Antibody side chains against a Bacillaceae transcriptional regulator

The target, a transcriptional regulator from Bacillaceae, or possibly one domain of it: MNILICSLLKGYIIRRKLRERIIMLKSKIKIRLAELDMKQQDLAEELGVTKQSLNAWVNGRSIPTLEMAFKIAVKLDCTVDDLFTYTED

The starting antibody Fv, numbered sequentially along each chain: VH: QVQLVESGGNVVQPGRSLRLSCTASGFTFSKHQMHWVRQAPDKGLEWVAIINRDGVAKFYADSVKGRFTISRDNSKDTLYLQMNSLRAEDTAVYYCAKQKRGKRARLFMDVWGQGTTVTVSS VL: DIQMTQSPSTLSASVGDRVTITCRASQSIRDYLAWYQQKPGKAPKLLIYKASTLQSGVPSRFSGSGSGTEFTLTISGLQPDDFATYYCQQTFDWVTFGQGTKVEIK

This is the structural model for those sequences.
């Protein structure tokens, strides 16, 4: 197998495994925003992040840093545990 | 009868430390985020810090970062502010304030203490 | 940092007057704004939150309006108890207060 093709396959497998681990971490940010009657775009502006980054966190495609998770929790008057559920299959 | 009572204000020299306390009553202290806000003589209000319900997340105004530490003891219904490396510009009345809860209550402060006075002078 | 600018800085009025205080934000803060009243030697008291919602126990002569960058506090039928300093507060990016507006007896 070509060394370049092997490197590309390794990168694909690593990214897929990261996405699978993110899927096991479920976001409840959308639920909390609904409880507060708050728009997702307002939160993105408030946090100073892109709409794309926040949307990825909300839908579980990526995770925020732990520091950002605490900032979101304080801004939404809740805990990090209120915003994320972890389940290992 | 929701009440907040600050204590520990004093006159101190620059570079010294001071610890403020705020005792809460009439509400479930452990369910509320808490703030410190200060007011220099004949000046407006300046936000200082916030602490979450369980005391593990803390955020500060840039003017006090690295010098002040907010903390709480939920078993004593008490909020604290440890103030280190005090400067003349820290001279103010220090208020503790309870964050309002509910869907329309974004970091608004519905109950305030009467304040404790800190004077930093040589 | 979001700066909050109040006008006027001082206002002289008589009992019964209609008083309007303005607060301007350096950027849009949506409706993440509160108004506080402070009497000399006393702690601030919440009057209005979320730009226009009256806090429980606050007289209905107080009202708030605005969104984005410009907000007003209106006192209709000023009472002796209303001579105080008024502060706006934004909570869109942490917390910033306006510099205050003092309402004095004419």
């Amino acid at each position: 197998m070509n060394i370049l093709i092997c490197s590309l396959l390794k990168g694909y497998i690593i990214r897929r495994k990261l996405r699978e681990r993110i899927i096991m971490l479920k976001s409840k940010i959308k639920i909390r925003l609904a409880e507060l009657d708050m728009k997702q775009q307002d939160l993105a502006e408030e946090l100073g992040v892109t709409k794309q980054s926040l949307n990825a966190w909300v839908n579980g495609r990526s995770i925020p840093t732990l520091e950002m998770a605490f900032k979101i929790a304080v801004k939404l008057d809740c805990t990090v545990d209120d915003l994320f559920t972890y389940t290992e299959d | 009868q929701v009440q907040l009572v600050e204590s520990g204000g004093n006159v101190v020299q620059p570079g010294r430390s001071l610890r403020l306390s705020c005792t809460a009553s009439g509400f479930t202290f452990s369910k509320h985020q808490m703030h410190w806000v200060r007011q220099a003589p004949d000046k407006g209000l300046e936000w200082v810090a916030i602490i979450n319900r369980d005391g593990v997340a803390k955020f500060y105004a840039d003017s006090v970062k690295g010098r002040f530490t907010i903390s709480r003891d939920n078993s004593k219904d008490t909020l604290y502010l440890q103030m280190n490396s005090l400067r003349a510009e820290d001279t103010a009345v220090y208020y503790c304030a309870k964050q309002k809860r509910g869907k329309r209550a974004r970091l608004f402060m519905d109950v305030w203490g009467q304040g404790t006075t800190v004077t930093v002078s040589s | 940092d979001i700066q909050m600018t109040q006008s006027p800085s001082t206002l002289s009025a008589s009992v019964g007057d209609r008083v309007t205080i303005t607060c301007r934000a350096s950027q849009s803060i949506r409706d993440y704004l509160a108004w506080y009243q402070q009497k000399p030697g006393k702690a601030p008291k919440l009057l209005i939150y979320k730009a226009s919602t009256l806090q429980s126990g606050v007289p209905s002569r107080f009202s708030g309006s605005g969104s984005g960058t410009e907000f007003t506090l209106t006192i209709s039928g000023l009472q002796p108890d209303d001579f105080a300093t008024y502060y706006c507060q934004q909570t869109f990016d942490w917390v910033t207060f306006g510099q205050g507006t003092k309402v004095e007896i004419k």

The target site has a hydrophobic patch at Phe70 and Val74, beside Lys71, Lys75 and Asp77, and an acidic helix face of Asp42, Glu45 and Glu46, preceded by Leu36, Asp37 and Met38. Heavy-chain Gln33, Ile50 and Phe59 and light-chain Trp94 start out around Val74, while light-chain Arg30 and Phe92 meet the acidic face.

Every structure here is computed, and every binding outcome is inferred from those structures without measurement. Each variant is compared with the parent, the best design so far. Residues given no chain belong to the target.

1. What does heavy-chain A57H + light-chain Y32F do? Prediction: a large loss. In the parent, heavy-chain Ala57 rests against Phe70, and light-chain Tyr32 grazes Met38, Asp42 and Glu46. The variant has no reliable pose. Histidine may crowd Phe70, but the missing tyrosine hydroxyl could also matter.

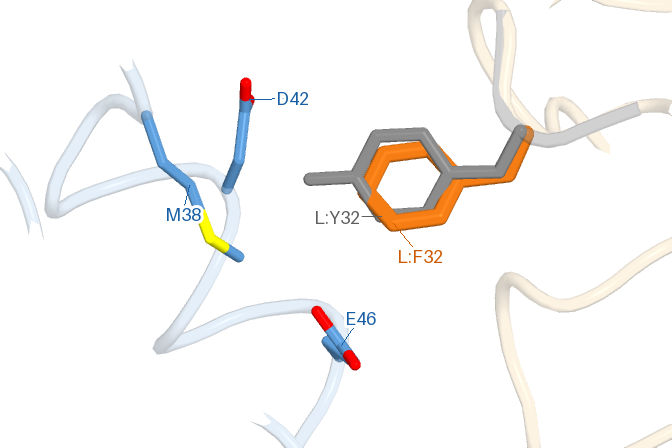
Light-chain Y32F, overlaid on the parent's pose near Met38, Asp42 and Glu46, with the old side chain gray, the new orange and target residues blue. Here and below, any dashes link polar atoms that lie close in one sampled model; the description keeps to bonds found in a majority of the models.

2. How does heavy-chain F59E + K100H fare? Prediction: affinity falls sharply, with no dependable placement. Heavy-chain Phe59 covers Lys71 and Val74 in the parent, whereas heavy-chain Lys100 only brushes Asp77. A carboxylate probably makes a poor replacement for a ring against valine, though neither swap is tested alone.

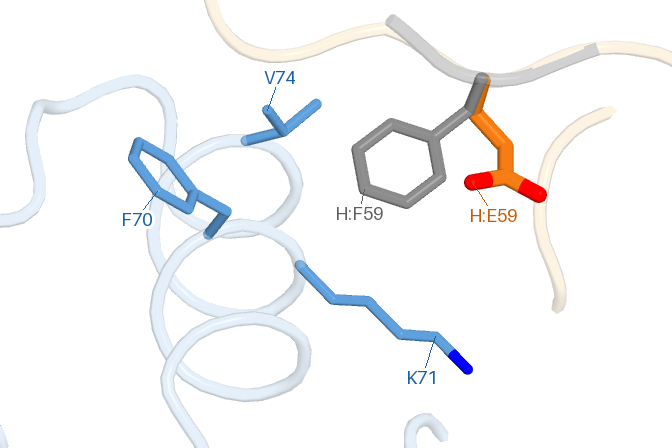
Heavy-chain F59E, overlaid on the parent's pose near Phe70, Lys71 and Val74.

3. What about heavy-chain R101H + light-chain Y32L? Prediction: the variant binds more weakly, in a different pose. Heavy-chain 101 loses its faint touch on Asp77, and light-chain Leu32 lies by Asp82, away from the tyrosine's neighbours. Such marginal contacts do not explain the move.

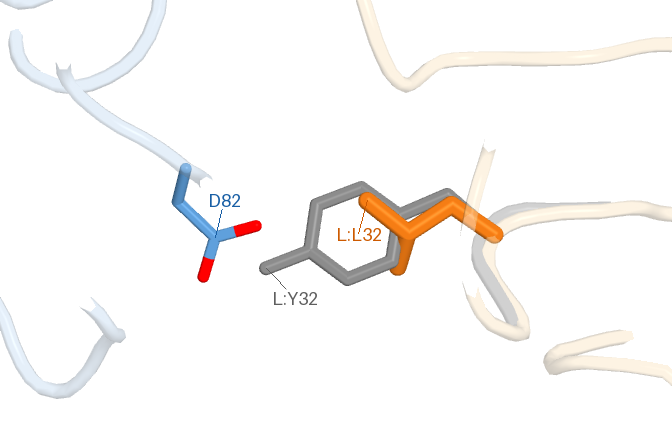
Light-chain Y32L near Asp82, with the parent overlaid on the new pose.

4. Where does heavy-chain I50P + light-chain F92Y lead? Prediction: a loss. Heavy-chain Pro50 still meets Val74. Light-chain Tyr92 keeps the packing on Glu46 and adds hydrogen bonds to Glu45 and, through its backbone, Lys75, while heavy-chain Arg106 loses its own bond to Lys75. Proline may strain its strand, a cost these contacts would not reveal.

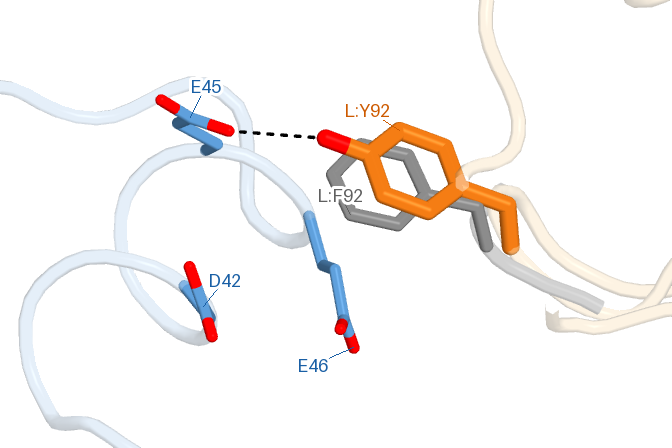
Light-chain F92Y beside Asp42, Glu45 and Glu46.

5. What follows from heavy-chain R53Y + K103W? Prediction: much weaker binding and no trustworthy pose. The parent's heavy-chain Arg53 forms a salt bridge and a hydrogen bond with Asp77, and heavy-chain Lys103 leans on Leu36. Removing two positive charges plausibly hurts at so acidic a site.

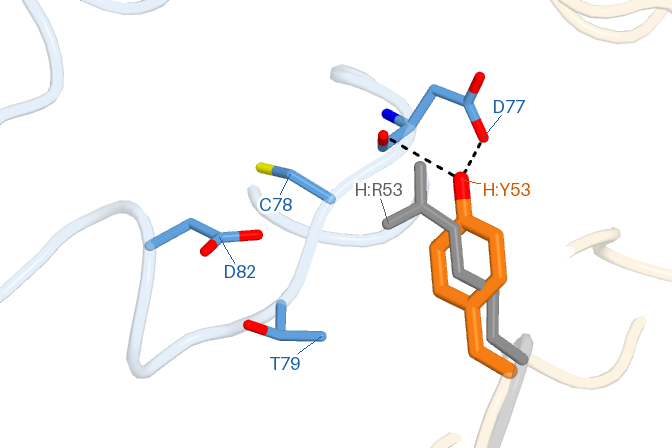
Heavy-chain R53Y near Asp77, Cys78, Thr79 and Asp82.

6. And heavy-chain A57L + K100S? Prediction: a steep fall in affinity, leaving the pose uncertain. Leucine should suit Phe70 chemically, but may not fit where alanine does. Serine also removes a charge near Asp77, so the cause is ambiguous.

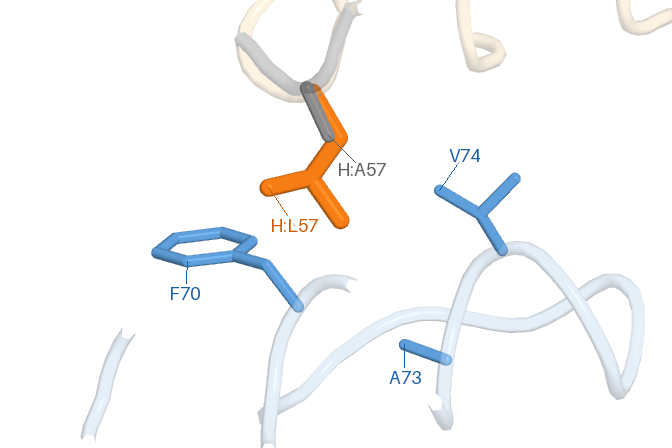
Heavy-chain A57L, overlaid on the parent's pose near Phe70, Ala73 and Val74.

7. How does heavy-chain R106Y + light-chain D93F compare? Prediction: a gain, and this variant becomes the parent. Heavy-chain Tyr106 stays against Met38 but gives up arginine's bonds to Glu46 and Lys75. Light-chain Phe93 lies against Glu45 and Glu46, where aspartate only skimmed Lys75. Trading a negative charge for a ring may help here, and the heavy chain also gains contacts with Phe70, Cys78 and Thr79.

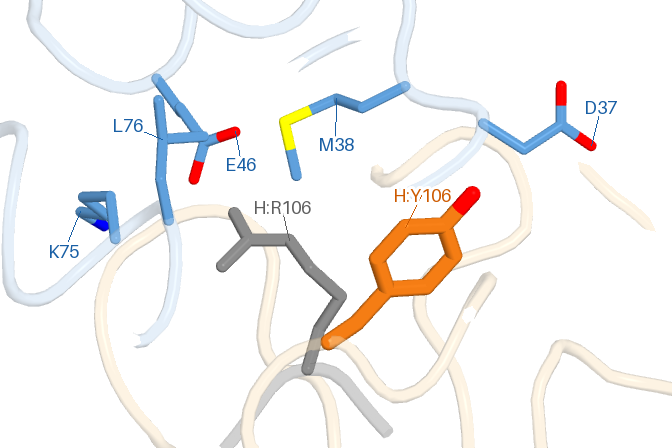
Heavy-chain R106Y among Asp37, Met38, Glu46, Lys75 and Leu76.

8. What comes of heavy-chain Q33H + light-chain R30Y? Prediction: a large loss, without a settled pose. In the parent, heavy-chain Gln33 hydrogen-bonds to the Val74 backbone, and light-chain Arg30 forms salt bridges with Asp42 and Glu45. Histidine may miss that backbone, and tyrosine cannot supply the charge.

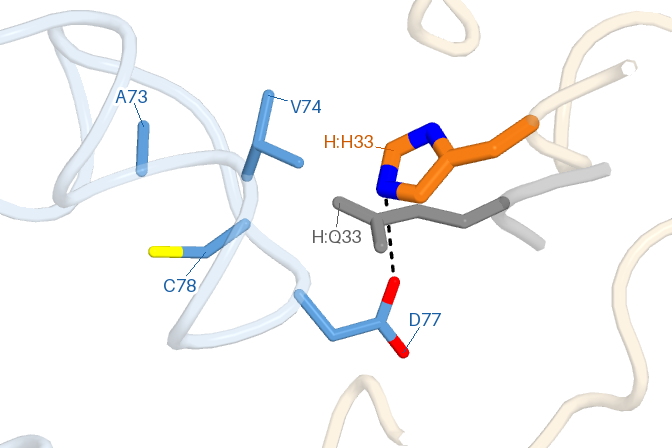
Heavy-chain Q33H near Ala73, Val74, Asp77 and Cys78.

9. What does light-chain Y32D + F92M change? Prediction: affinity is about the same, and the parent stays. Light-chain Asp32 brings a like charge near Glu46. Light-chain Met92 preserves the packing on Glu45 and Glu46 and adds a backbone hydrogen bond to Lys75, while light-chain Arg30 gains a salt bridge with Glu46. These effects may cancel.

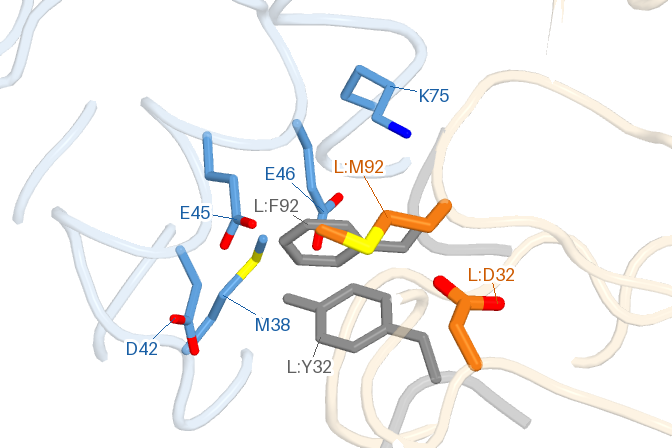
Light-chain Y32D + F92M beside Met38, Asp42, Glu45, Glu46 and Lys75.

10. What happens with heavy-chain R104V + light-chain F92Y? Prediction: the variant binds far more weakly. Heavy-chain Arg104 has a backbone hydrogen bond with Leu36 and lies against Asp37; valine retains only a glancing touch on Leu36. Light-chain Tyr92 again bonds to Glu45 and Lys75. The loosened heavy-chain loop is a plausible cause, although both tyrosine variants lose ground.

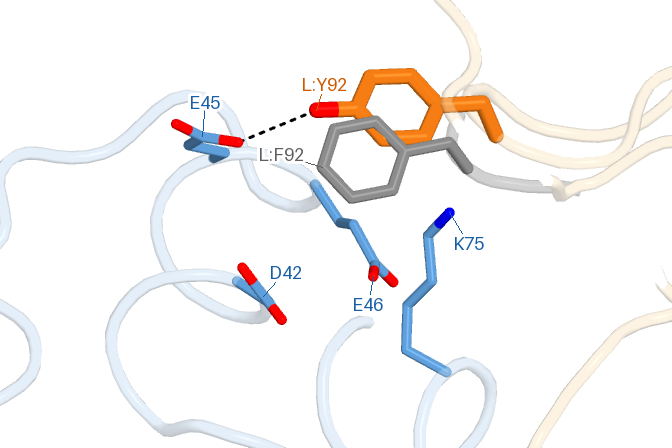
Light-chain F92Y beside Asp42, Glu45, Glu46 and Lys75.

11. How about heavy-chain I50P + R101F? Prediction: affinity drops steeply, and no pose is convincing. Proline again replaces the isoleucine against Val74, and phenylalanine removes a positive charge near Asp77. Both positions have appeared in earlier losses, so either could be responsible.

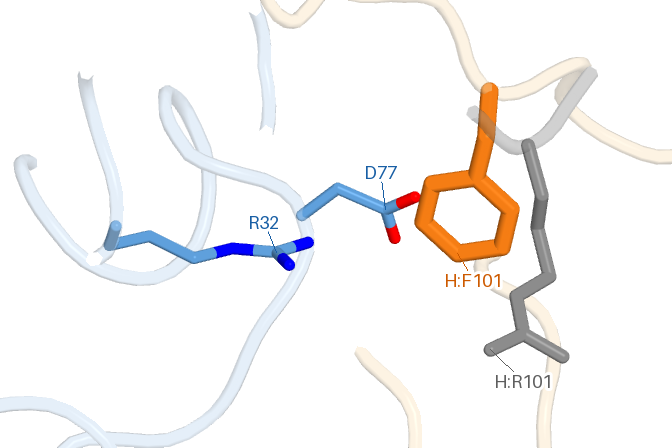
Heavy-chain R101F, overlaid on the parent's pose near the target's Arg32 and Asp77.

12. What results from heavy-chain R104W + light-chain R30K? Prediction: tighter binding, so both swaps carry forward. Heavy-chain Trp104 keeps arginine's contacts with Leu36 and Asp37 and adds a hydrogen bond to Asp37. Light-chain Lys30 preserves both salt bridges. Heavy-chain Tyr106 now bonds to the Leu36 and Asp37 backbone, and light-chain Tyr32 to Asp42, apparently outweighing contacts lost at Phe70, Cys78 and Thr79.

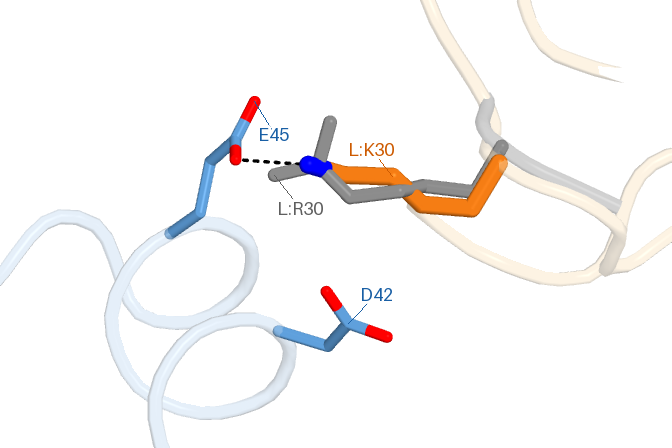
Light-chain R30K beside Asp42 and Glu45.

13. Where does heavy-chain Y106D + light-chain F93L land? Prediction: a large loss. Heavy-chain Asp106 forfeits tyrosine's hydrogen bonds and packing along Leu36 to Met38, and sits near the like-charged Glu46. Light-chain Leu93 hardly reaches Glu46, which phenylalanine lay against. Repulsion and thinner packing probably both contribute.

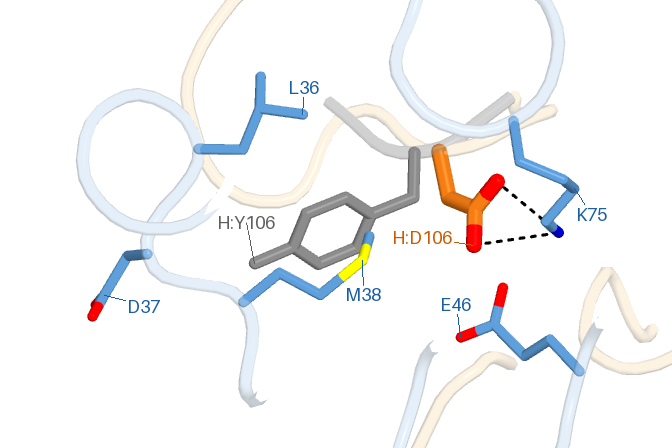
Heavy-chain Y106D among Leu36, Asp37, Met38, Glu46 and Lys75.

14. What about heavy-chain Y106V + light-chain F92R? Prediction: affinity falls. Heavy-chain Val106 only grazes Met38 and loses the backbone bonds. Light-chain Arg92 forms salt bridges with Asp42, Glu45 and Glu46, but light-chain Lys30 loses Glu45 and light-chain Tyr32 loses Asp42. The added charge seems partly to displace existing partners.

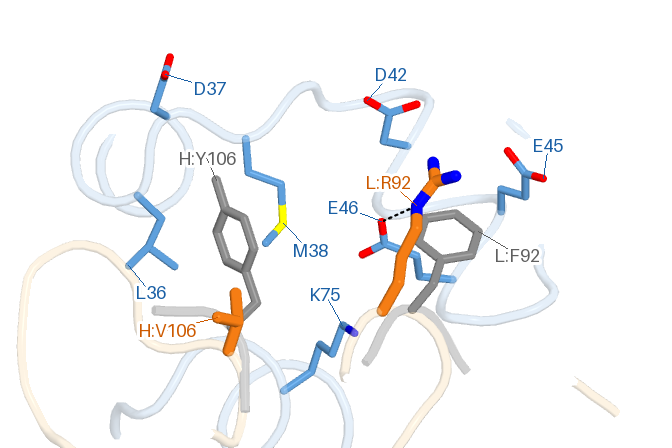
Light-chain F92R and heavy-chain Y106V near Leu36, Asp37, Met38, Asp42, Glu45, Glu46 and Lys75.

15. How does heavy-chain N52L + L107D fare? Prediction: far weaker binding, with no reliable placement. In the parent, heavy-chain Asn52 just brushes Val74 and heavy-chain Leu107 makes no lasting contact. The contacts explain little; crowding or disturbed loop shapes are possibilities.

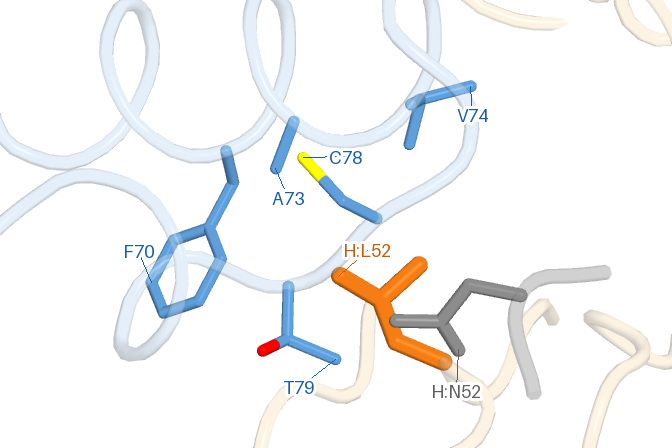
Heavy-chain N52L near Phe70, Ala73, Val74, Cys78 and Thr79.

16. And heavy-chain A57V + light-chain Y32S? Prediction: a large loss and an unresolved pose. Serine is probably too short for tyrosine's packing on Met38 and hydrogen bond to Asp42. Valine, like histidine and leucine, enlarges heavy-chain 57 beside Phe70, which suggests limited room, though each comes with a second swap.

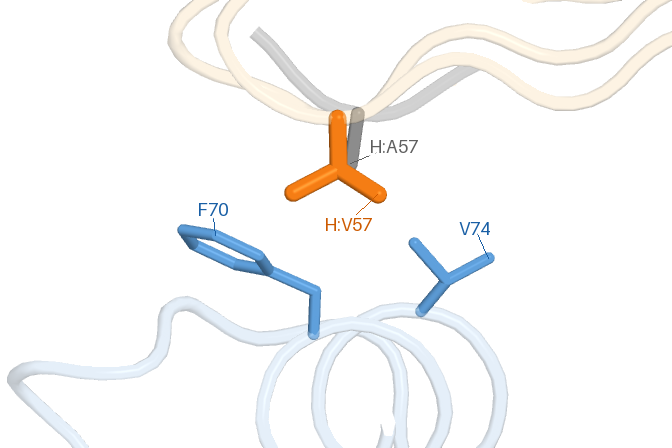
Heavy-chain A57V beside Phe70 and Val74.

17. What does heavy-chain N52G + Y106R do? Prediction: affinity rises, giving a new parent. Heavy-chain Gly52 makes no steady contact, but nearby heavy-chain Val56 regains Phe70, perhaps because glycine frees the loop. The restored heavy-chain Arg106 keeps Met38 and the Asp37 backbone bond, though not Leu36. Light-chain Tyr32 switches its hydrogen bond from Asp42 to Glu46, and light-chain Phe93 stops packing on Glu46. Neither swap can take sole credit.

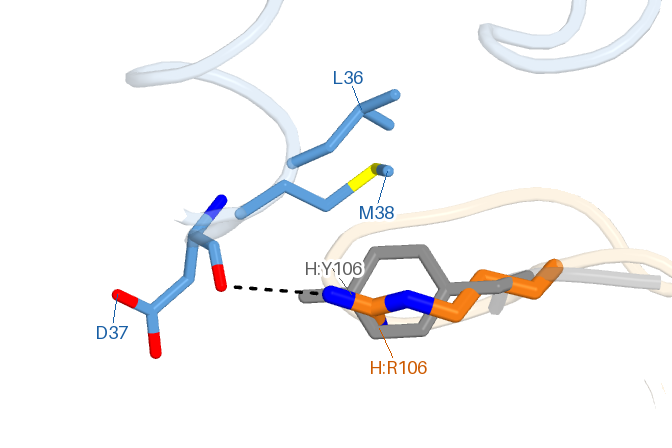
Heavy-chain Y106R beside Leu36, Asp37 and Met38.

18. What follows from heavy-chain Q33K + L107R? Prediction: the variant binds much more weakly and finds no dependable pose. Lysine replaces the glutamine bonded to the Val74 backbone, and arginine replaces a leucine skimming Val74 and Lys75. Positive charge may be unwelcome beside that hydrophobic patch and its lysine.

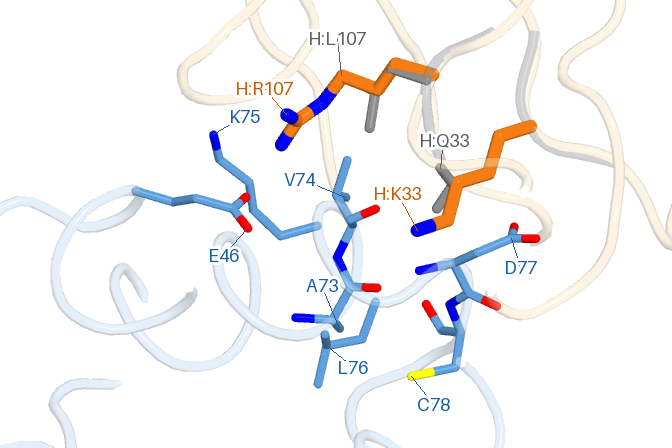
Heavy-chain Q33K + L107R, overlaid on the parent's pose near Glu46, Val74, Lys75 and Asp77.

The best design is variant 17, which carries heavy-chain N52G + R104W and light-chain R30K + D93F. It has a confidently modelled interface and is predicted to bind far more tightly than the start.

Its sequence: VH: QVQLVESGGNVVQPGRSLRLSCTASGFTFSKHQMHWVRQAPDKGLEWVAIIGRDGVAKFYADSVKGRFTISRDNSKDTLYLQMNSLRAEDTAVYYCAKQKRGKWARLFMDVWGQGTTVTVSS VL: DIQMTQSPSTLSASVGDRVTITCRASQSIKDYLAWYQQKPGKAPKLLIYKASTLQSGVPSRFSGSGSGTEFTLTISGLQPDDFATYYCQQTFFWVTFGQGTKVEIK

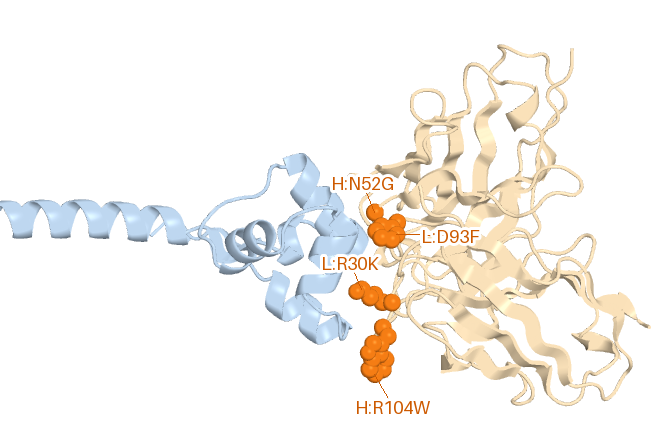
The final complex, with the target pale blue, the binder pale orange and side chains that differ from the start as orange spheres.

What does this target want? Since the swaps come in pairs, each preference is an inference. Around Phe70, Lys71 and Val74, the predictions favor hydrophobic packing from heavy-chain Ile50, Val56 and Phe59 and light-chain Trp94, with heavy-chain Gln33 bonding to the Val74 backbone. They favor small residues at heavy-chain 52 and 57, and keeping heavy-chain Arg53, which ends up paired with Asp82.

Along Leu36 to Met38, they favor large hydrogen-bond donors: tryptophan at heavy-chain 104, and arginine or tyrosine at 106. The acidic helix suits a positive charge at light-chain 30, Tyr32 on that chain, and nonpolar residues at light-chain 92 and 93.

The predictions argue against enlarging heavy-chain 57, proline at heavy-chain 50, replacing heavy-chain Gln33, short side chains at heavy-chain 104 or 106, and charge at heavy-chain 59 or 107. Extra salt bridges or hydrogen bonds alone do not ensure a predicted gain.